The starting design was a 70-residue helical minibinder with no confidently predicted position on its target, a SWIM-type domain-containing protein from Nostocales.

Target sequence: MKVSSELMSQTMSKYVLSSLLYQMDRTKWTKNFNQHDLTIEAWATGVWVKQAGLVSYADLAKVLKLEADTKAYQLSVEKVPGGFLVSSFQGGARKYSVSIKNKKWTCDCMRYRCWFNRMQEELPQLYKALNHKIFCHHIVAAYEHQKFLKQNS

Starting binder sequence: MLEAFLEAFRRLPPEEQERFTRELEEFLADFDISLPEAFQLVMYRINPKAYDRGKRRLRALRYLRNQAQQ

Every structure and outcome below was computed, and none was measured in a laboratory. Each step altered the best design so far, called the template. Residues belong to the binder unless marked as the target's.

## Step 1: I33F + Y51W + R59F

I33 lay in a loop, and Y51 and R59 in helix 4. With the starting placement uncertain, none had assignable contacts. Together, the substitutions were predicted to favor binding, and the variant became the template.

F33 now rested against target Y15 and S18, W51 against target L66 and D69, and F59 against target A72, Y73 and E144. These aromatic rings probably supplied broad packing surfaces at separate sites, although none could be credited alone.

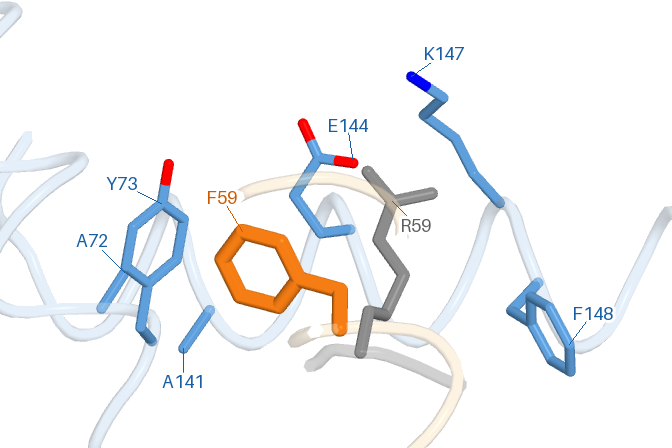
R59F is shown with the old side chain in gray, the new one in orange, and target residues including A72, Y73 and E144 in blue. Dashes in these pictures mark polar contacts in a single prediction; a bond that most other predictions lack is treated as absent in the text.

## Step 2: L41I + R62Q

In helix 3, L41 touched target L66 and hydrogen-bonded through its backbone to target Q23. In helix 4, R62 bonded to the backbone of target L75 and A141. Relative to the template, the pair strengthened the modelled association and was carried forward.

I41 kept the backbone bond and now lay against target Y15, S19 and Y22. Q62 kept the bond to target L75 and met target Y73 and Q74, while N66 gained contact with target S76 and V77. The branching of isoleucine may have fitted its site better, and glutamine offered a hydrogen bond without arginine's length or charge.

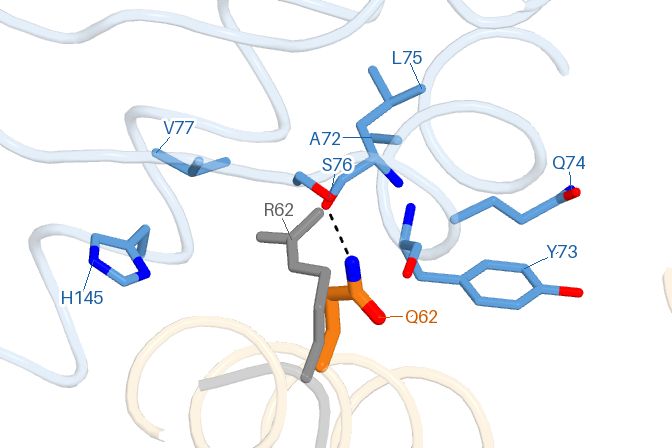
R62Q is shown beside target Y73, Q74 and L75.

## Step 3: D30R + Q40A + Y63F

D30 in helix 2 grazed target T30 and K31. Q40 in helix 3 touched target T70 and Y73, hydrogen-bonding to the latter, and Y63 in helix 4 lay against target H145, F148 and L149. The predicted outcome was a gain in binding, and all three substitutions were kept.

R30 reached target W29 and T30, A40 retained target T70, and F63 kept the tyrosine's partners, suggesting that the hydroxyl was dispensable. Target Y73 gained contacts with F5 and the backbone of P36, perhaps because alanine left more room. D32 also formed a salt bridge with target K14.

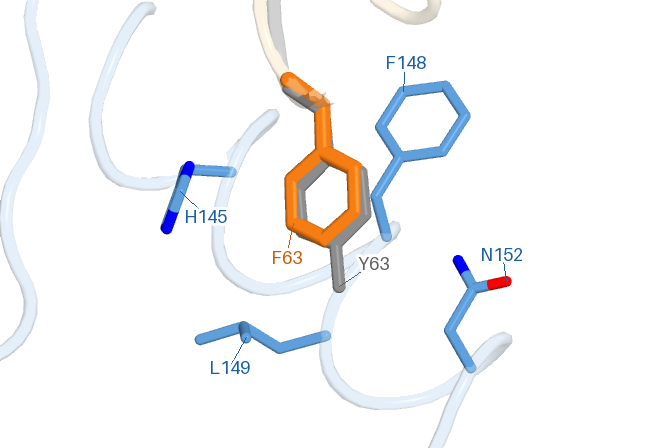
Y63F is shown beside target H145, F148 and L149.

## Step 4: F31G + I41E

The loop residue F31 touched the target's S18, W29 and F33, while I41 sat against target Y15, S19 and Y22. Once these substitutions were made, the binder was expected to grip far more loosely, and the template stayed unchanged.

The variant could not be placed with confidence. Glutamate probably brought a costly charge to a closely packed site, and glycine may have loosened the loop.

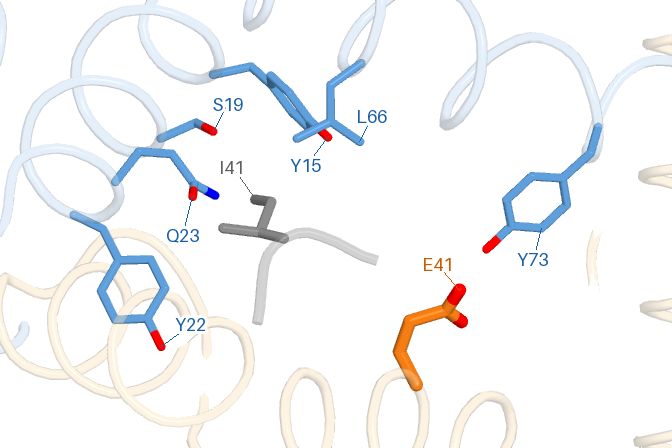
I41E is laid onto the template's pose, near target Y15, S19 and Y22.

## Step 5: A29E + F59L

A29 in helix 2 had no lasting partner, whereas F59 contacted target A72, Y73 and E144. The computed effect was strongly unfavorable for binding, and the pair was dropped.

E29 likewise found no steady partner. L59 touched target Y73, E144 and F148 but lost target A72, and P36, A40 and W51 each lost a contact with the same target helix. Leucine may have been a poor replacement for a flat ring, though an effect of the added charge could not be excluded.

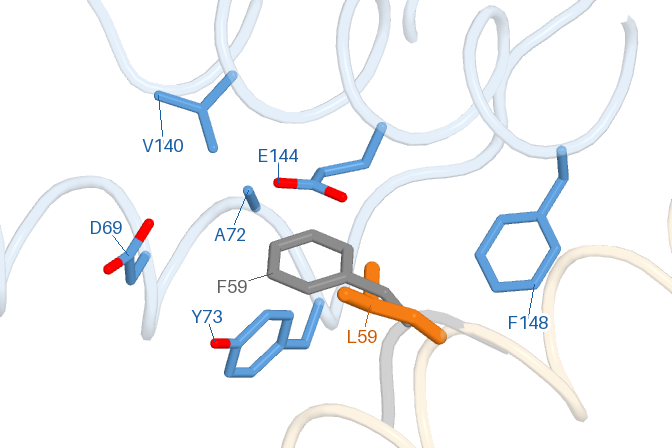
F59L is shown among target A72, Y73, E144 and F148.

## Step 6: F33L + A60D

F33 lay against target Y15 and S18, and A60 in helix 4 against target F148. These substitutions had a neutral influence on predicted binding and were not kept.

L33 retained both partners and added target K14, while D60 still touched target F148. Position 33 apparently accepted a nonaromatic hydrophobic side chain.

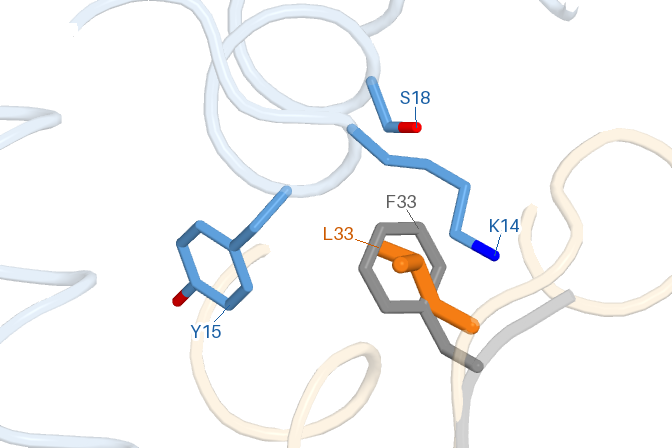
F33L is shown beside target K14, Y15 and S18.

## Step 7: P36L + G54A

P36 in helix 3 hydrogen-bonded through its backbone to target Y73, and G54 in helix 4 made no consistent contact. Relative to the template, the pair strengthened the predicted association and was adopted.

L36 only brushed target Y73 and Q74, and A54 still had no steady partner. Elsewhere, E23 gained packing with target Y22 and R30 lost it with target T30. These contacts did not readily explain the gain. Since leucine and alanine generally favor helices more than proline and glycine do, the binder's own fold may have been steadied.

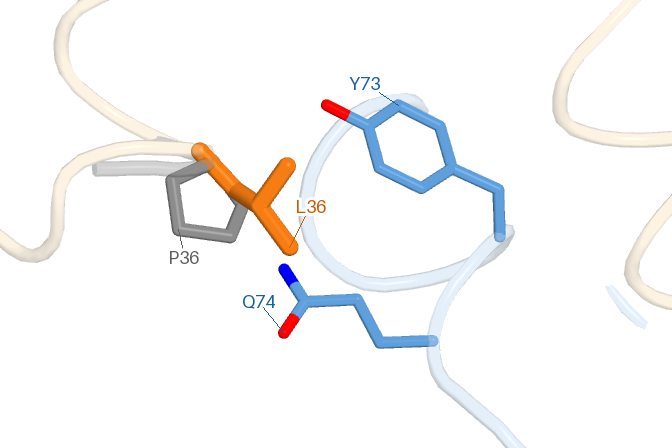
P36L is shown near target Y73 and Q74.

## Step 8: F5N + A29L + Q62E

F5 in helix 1 touched target Y73, and A29 grazed target K31. Q62 also touched target Y73 and bonded to the backbone of target L75. The modelled outcome was a large loss of binding, so the template stood.

Neither N5 nor L29 held a contact. E62 lay against target Y73 and L75 without the hydrogen bond. Unlike an amide, a carboxylate cannot donate a hydrogen bond to a backbone carbonyl, which may have contributed alongside the loss of the ring at position 5.

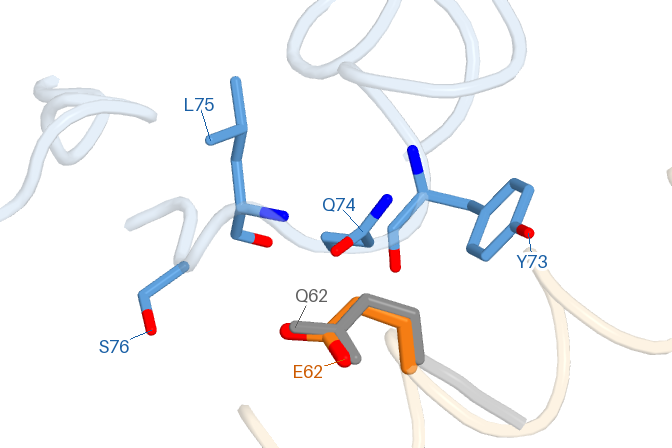
Q62E is shown beside target Y73, Q74 and L75.

## Step 9: F5H + R19Q + K55R

F5 rested on target Y73, R19 in helix 2 had no steady partner, and K55 in helix 4 formed a salt bridge with target D69. With the substitutions made, the binder was expected to grip about as tightly as the template, which was retained.

H5 both packed against and hydrogen-bonded to target Y73, R55 bridged target D69 and E144, and Q19 stayed unengaged. Preserving a ring and a positive charge probably sufficed, and the extra polar contacts brought no evident net benefit.

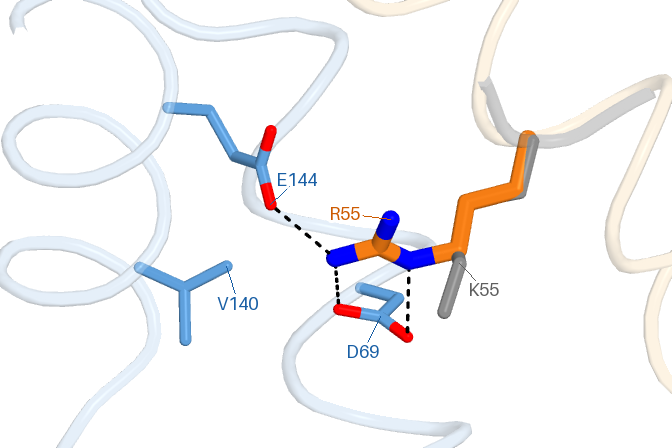
K55R is shown with target D69, V140 and E144.

## Step 10: P13S + F33I + F59R

The loop residue P13 made no lasting contact. F33 touched target Y15 and S18, and F59 touched target A72, Y73 and E144. The substitutions were predicted to disfavor binding strongly and were discarded.

S13 gained no partner. The other two positions had reverted to their starting residues, with I33 keeping only target Y15 and R59 only target E144. Thinner packing at both sites was the likely cause, and arginine formed no salt bridge with the nearby glutamate to compensate.

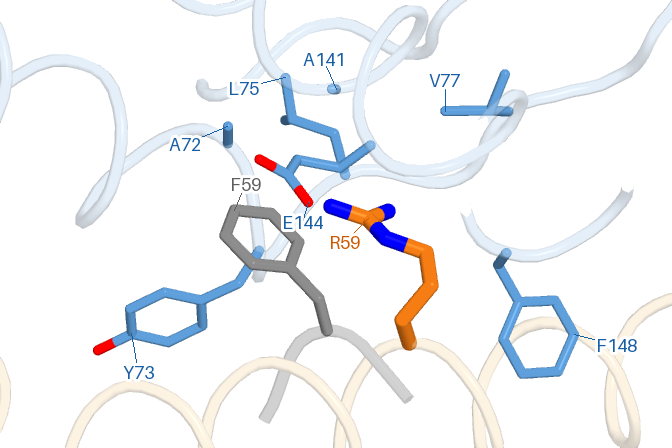
F59R is shown among target A72, Y73 and E144.

## Step 11: F31S + I41T + N66D

F31 touched target S18, and I41 lay against target Y15, S19 and Y22. N66 in helix 4 met target S76 and H145 and bonded to the backbone of target V77. The computed outcome was no real change in binding, and the template remained.

S31 merely grazed target K31. T41 kept target S19, Y22 and the backbone bond to target Q23, and D66 preserved the asparagine's contacts. The ring at position 31 therefore seemed dispensable, while threonine, uncharged and branched like isoleucine, appeared an adequate substitute at 41.

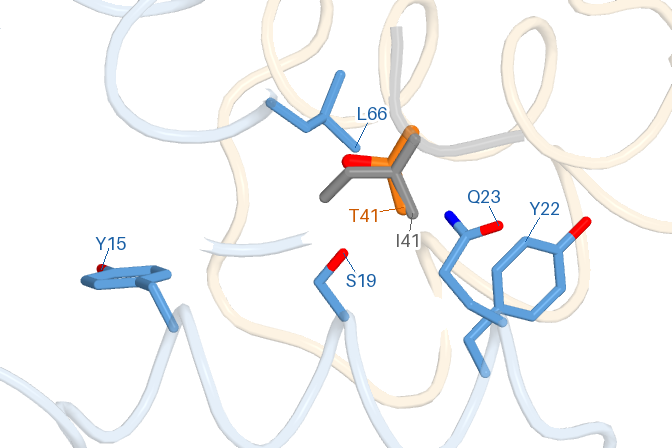
I41T is shown beside target Y15, S19, Y22 and Q23.

## Step 12: R19Q + R56K

R19 had no steady partner, and R56 in helix 4 scarcely reached target F148. The pair left the predicted association essentially unaltered and was not carried forward.

Q19 and K56 were no more engaged than their predecessors, which suggested that both positions were peripheral.

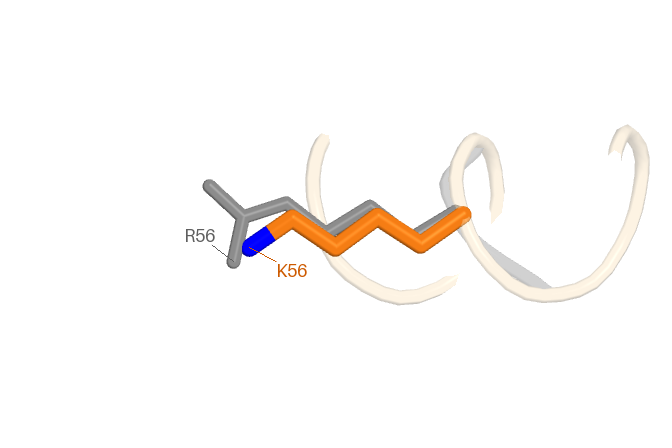
R56K is shown with no target residue close enough to be drawn.

## Step 13: F27E + E37I + L58G

F27 in helix 2 lay against target Y22, E37 in helix 3 against target Y15, and L58 in helix 4 against target Y73. After these substitutions, the binder was expected to hold far more loosely, and the variant was set aside.

No reliable placement emerged. Contacts with three target tyrosines had probably been disturbed at once, and glycine may also have destabilized helix 4.

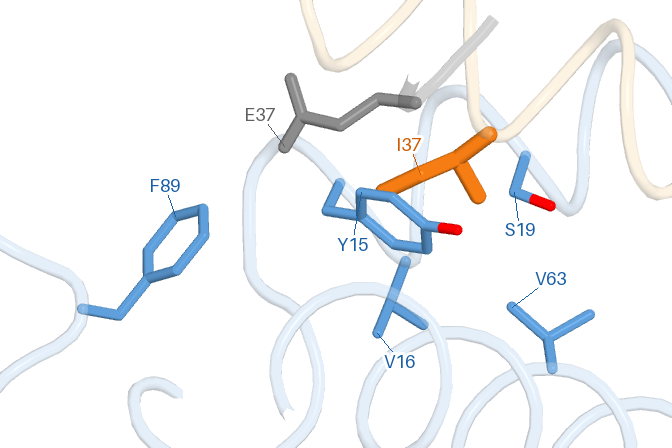
E37I is laid onto the template's pose, near target Y15, V16 and S19.

## Step 14: E23P + E37P + Q62E

E23 in helix 2 touched and hydrogen-bonded to target Y22, E37 met target Y15, and Q62 engaged target Y73 and the backbone of target L75. The predicted effect was strongly unfavorable, and the template was retained.

This variant also lacked a dependable placement. Proline has no backbone amide hydrogen and may have distorted helices 2 and 3, while glutamate again removed the donor at position 62.

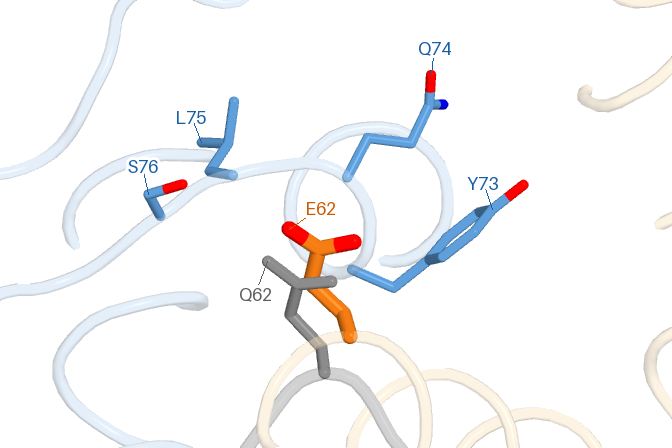
Q62E is shown with target Y73, Q74, L75 and S76.

## Step 15: D32E + F59W

The loop residue D32 bonded through its backbone to target K14, and F59 sat against target A72, Y73 and E144. The pair strongly disfavored modelled binding and was rejected.

E32 made only glancing contact with target K14. W59 kept the phenylalanine's partners and added target V140, A141 and F148, so wider contact did not ensure a better design. The larger ring may have crowded the site, or the lost loop bond may have mattered.

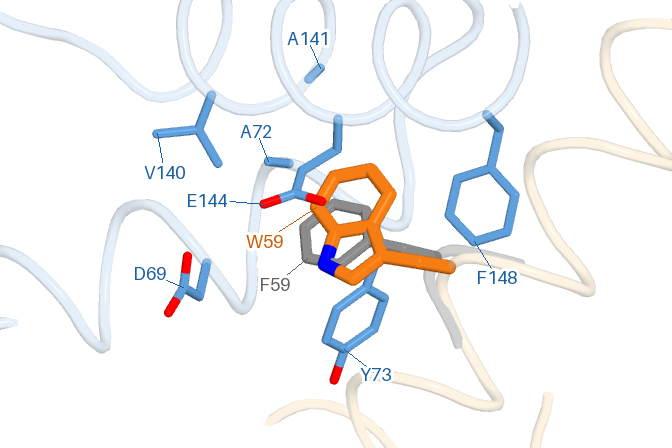
F59W is shown among target A72, Y73, V140, A141, E144 and F148.

## Step 16: V42W + R45L + F63H

In helix 3, V42 touched target Y22, while R45 lay along target Y22, Q23 and D25, bonding to the backbone of the first and forming a salt bridge with the last. F63 rested on target H145, F148 and L149. Relative to the template, the substitutions greatly weakened the predicted association and were not kept.

W42 still touched target Y22, but L45 lost both polar interactions, and I41 lost target S19 and its bond to target Q23. H63 retained target F148 and L149 and hydrogen-bonded to target H145 and N152. These new bonds apparently could not offset the disturbance along helix 3, and histidine may itself have suited the nonpolar patch less well.

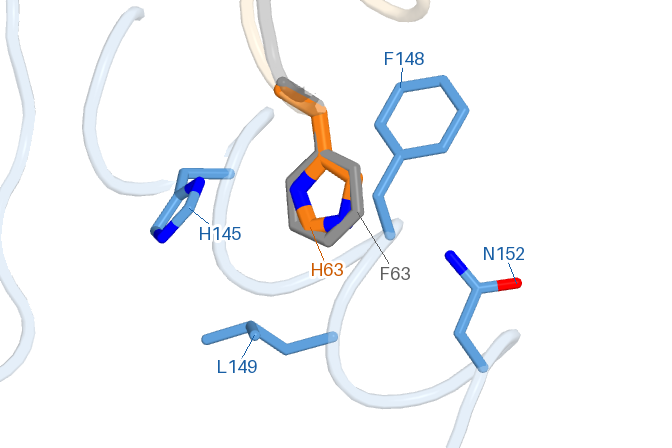
F63H is shown beside target H145, F148, L149 and N152.

## The final design

The best design was the template from step 7, carrying D30R + I33F + P36L + Q40A + L41I + Y51W + G54A + R59F + R62Q + Y63F. It had a confidently modelled interface and was predicted to bind far better than the start.

Final binder sequence: MLEAFLEAFRRLPPEEQERFTRELEEFLARFDFSLLEAFAIVMYRINPKAWDRAKRRLFALQFLRNQAQQ

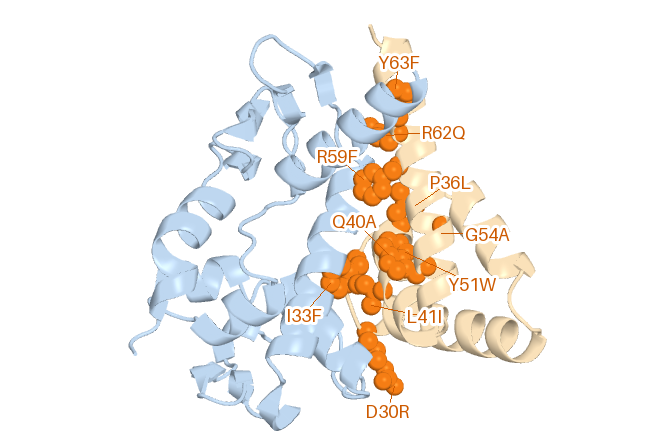
The final complex is shown with the target in pale blue, the binder in pale orange, and side chains that differ from the start as orange spheres.

The predictions favored a binder that covered two regions of the target. In one, helix 4 placed W51 on target L66, T70 and Y73, F59 on target A72, Y73 and E144, and F63 on target H145, F148 and L149. These rings were accompanied by a hydrogen-bonding glutamine at 62, lysine or arginine at 55 opposite target D69, and L58 and a ring at position 5 against target Y73.

In the other, around target Y15, S18, S19 and Y22, the predictions favored phenylalanine or leucine at 33, isoleucine or threonine at 41, and arginine at 45 to reach target D25. Helix-forming residues at 36 and 54 were favored as a pair, while positions 19 and 56 tolerated the changes tried.

The predictions argued against leucine, arginine or tryptophan at 59, glutamate at 41 or 62, and new prolines or glycines in the contacting helices. Because these substitutions always came with others, each warning remained an inference, best supported at position 59, where every replacement of phenylalanine accompanied a large predicted loss.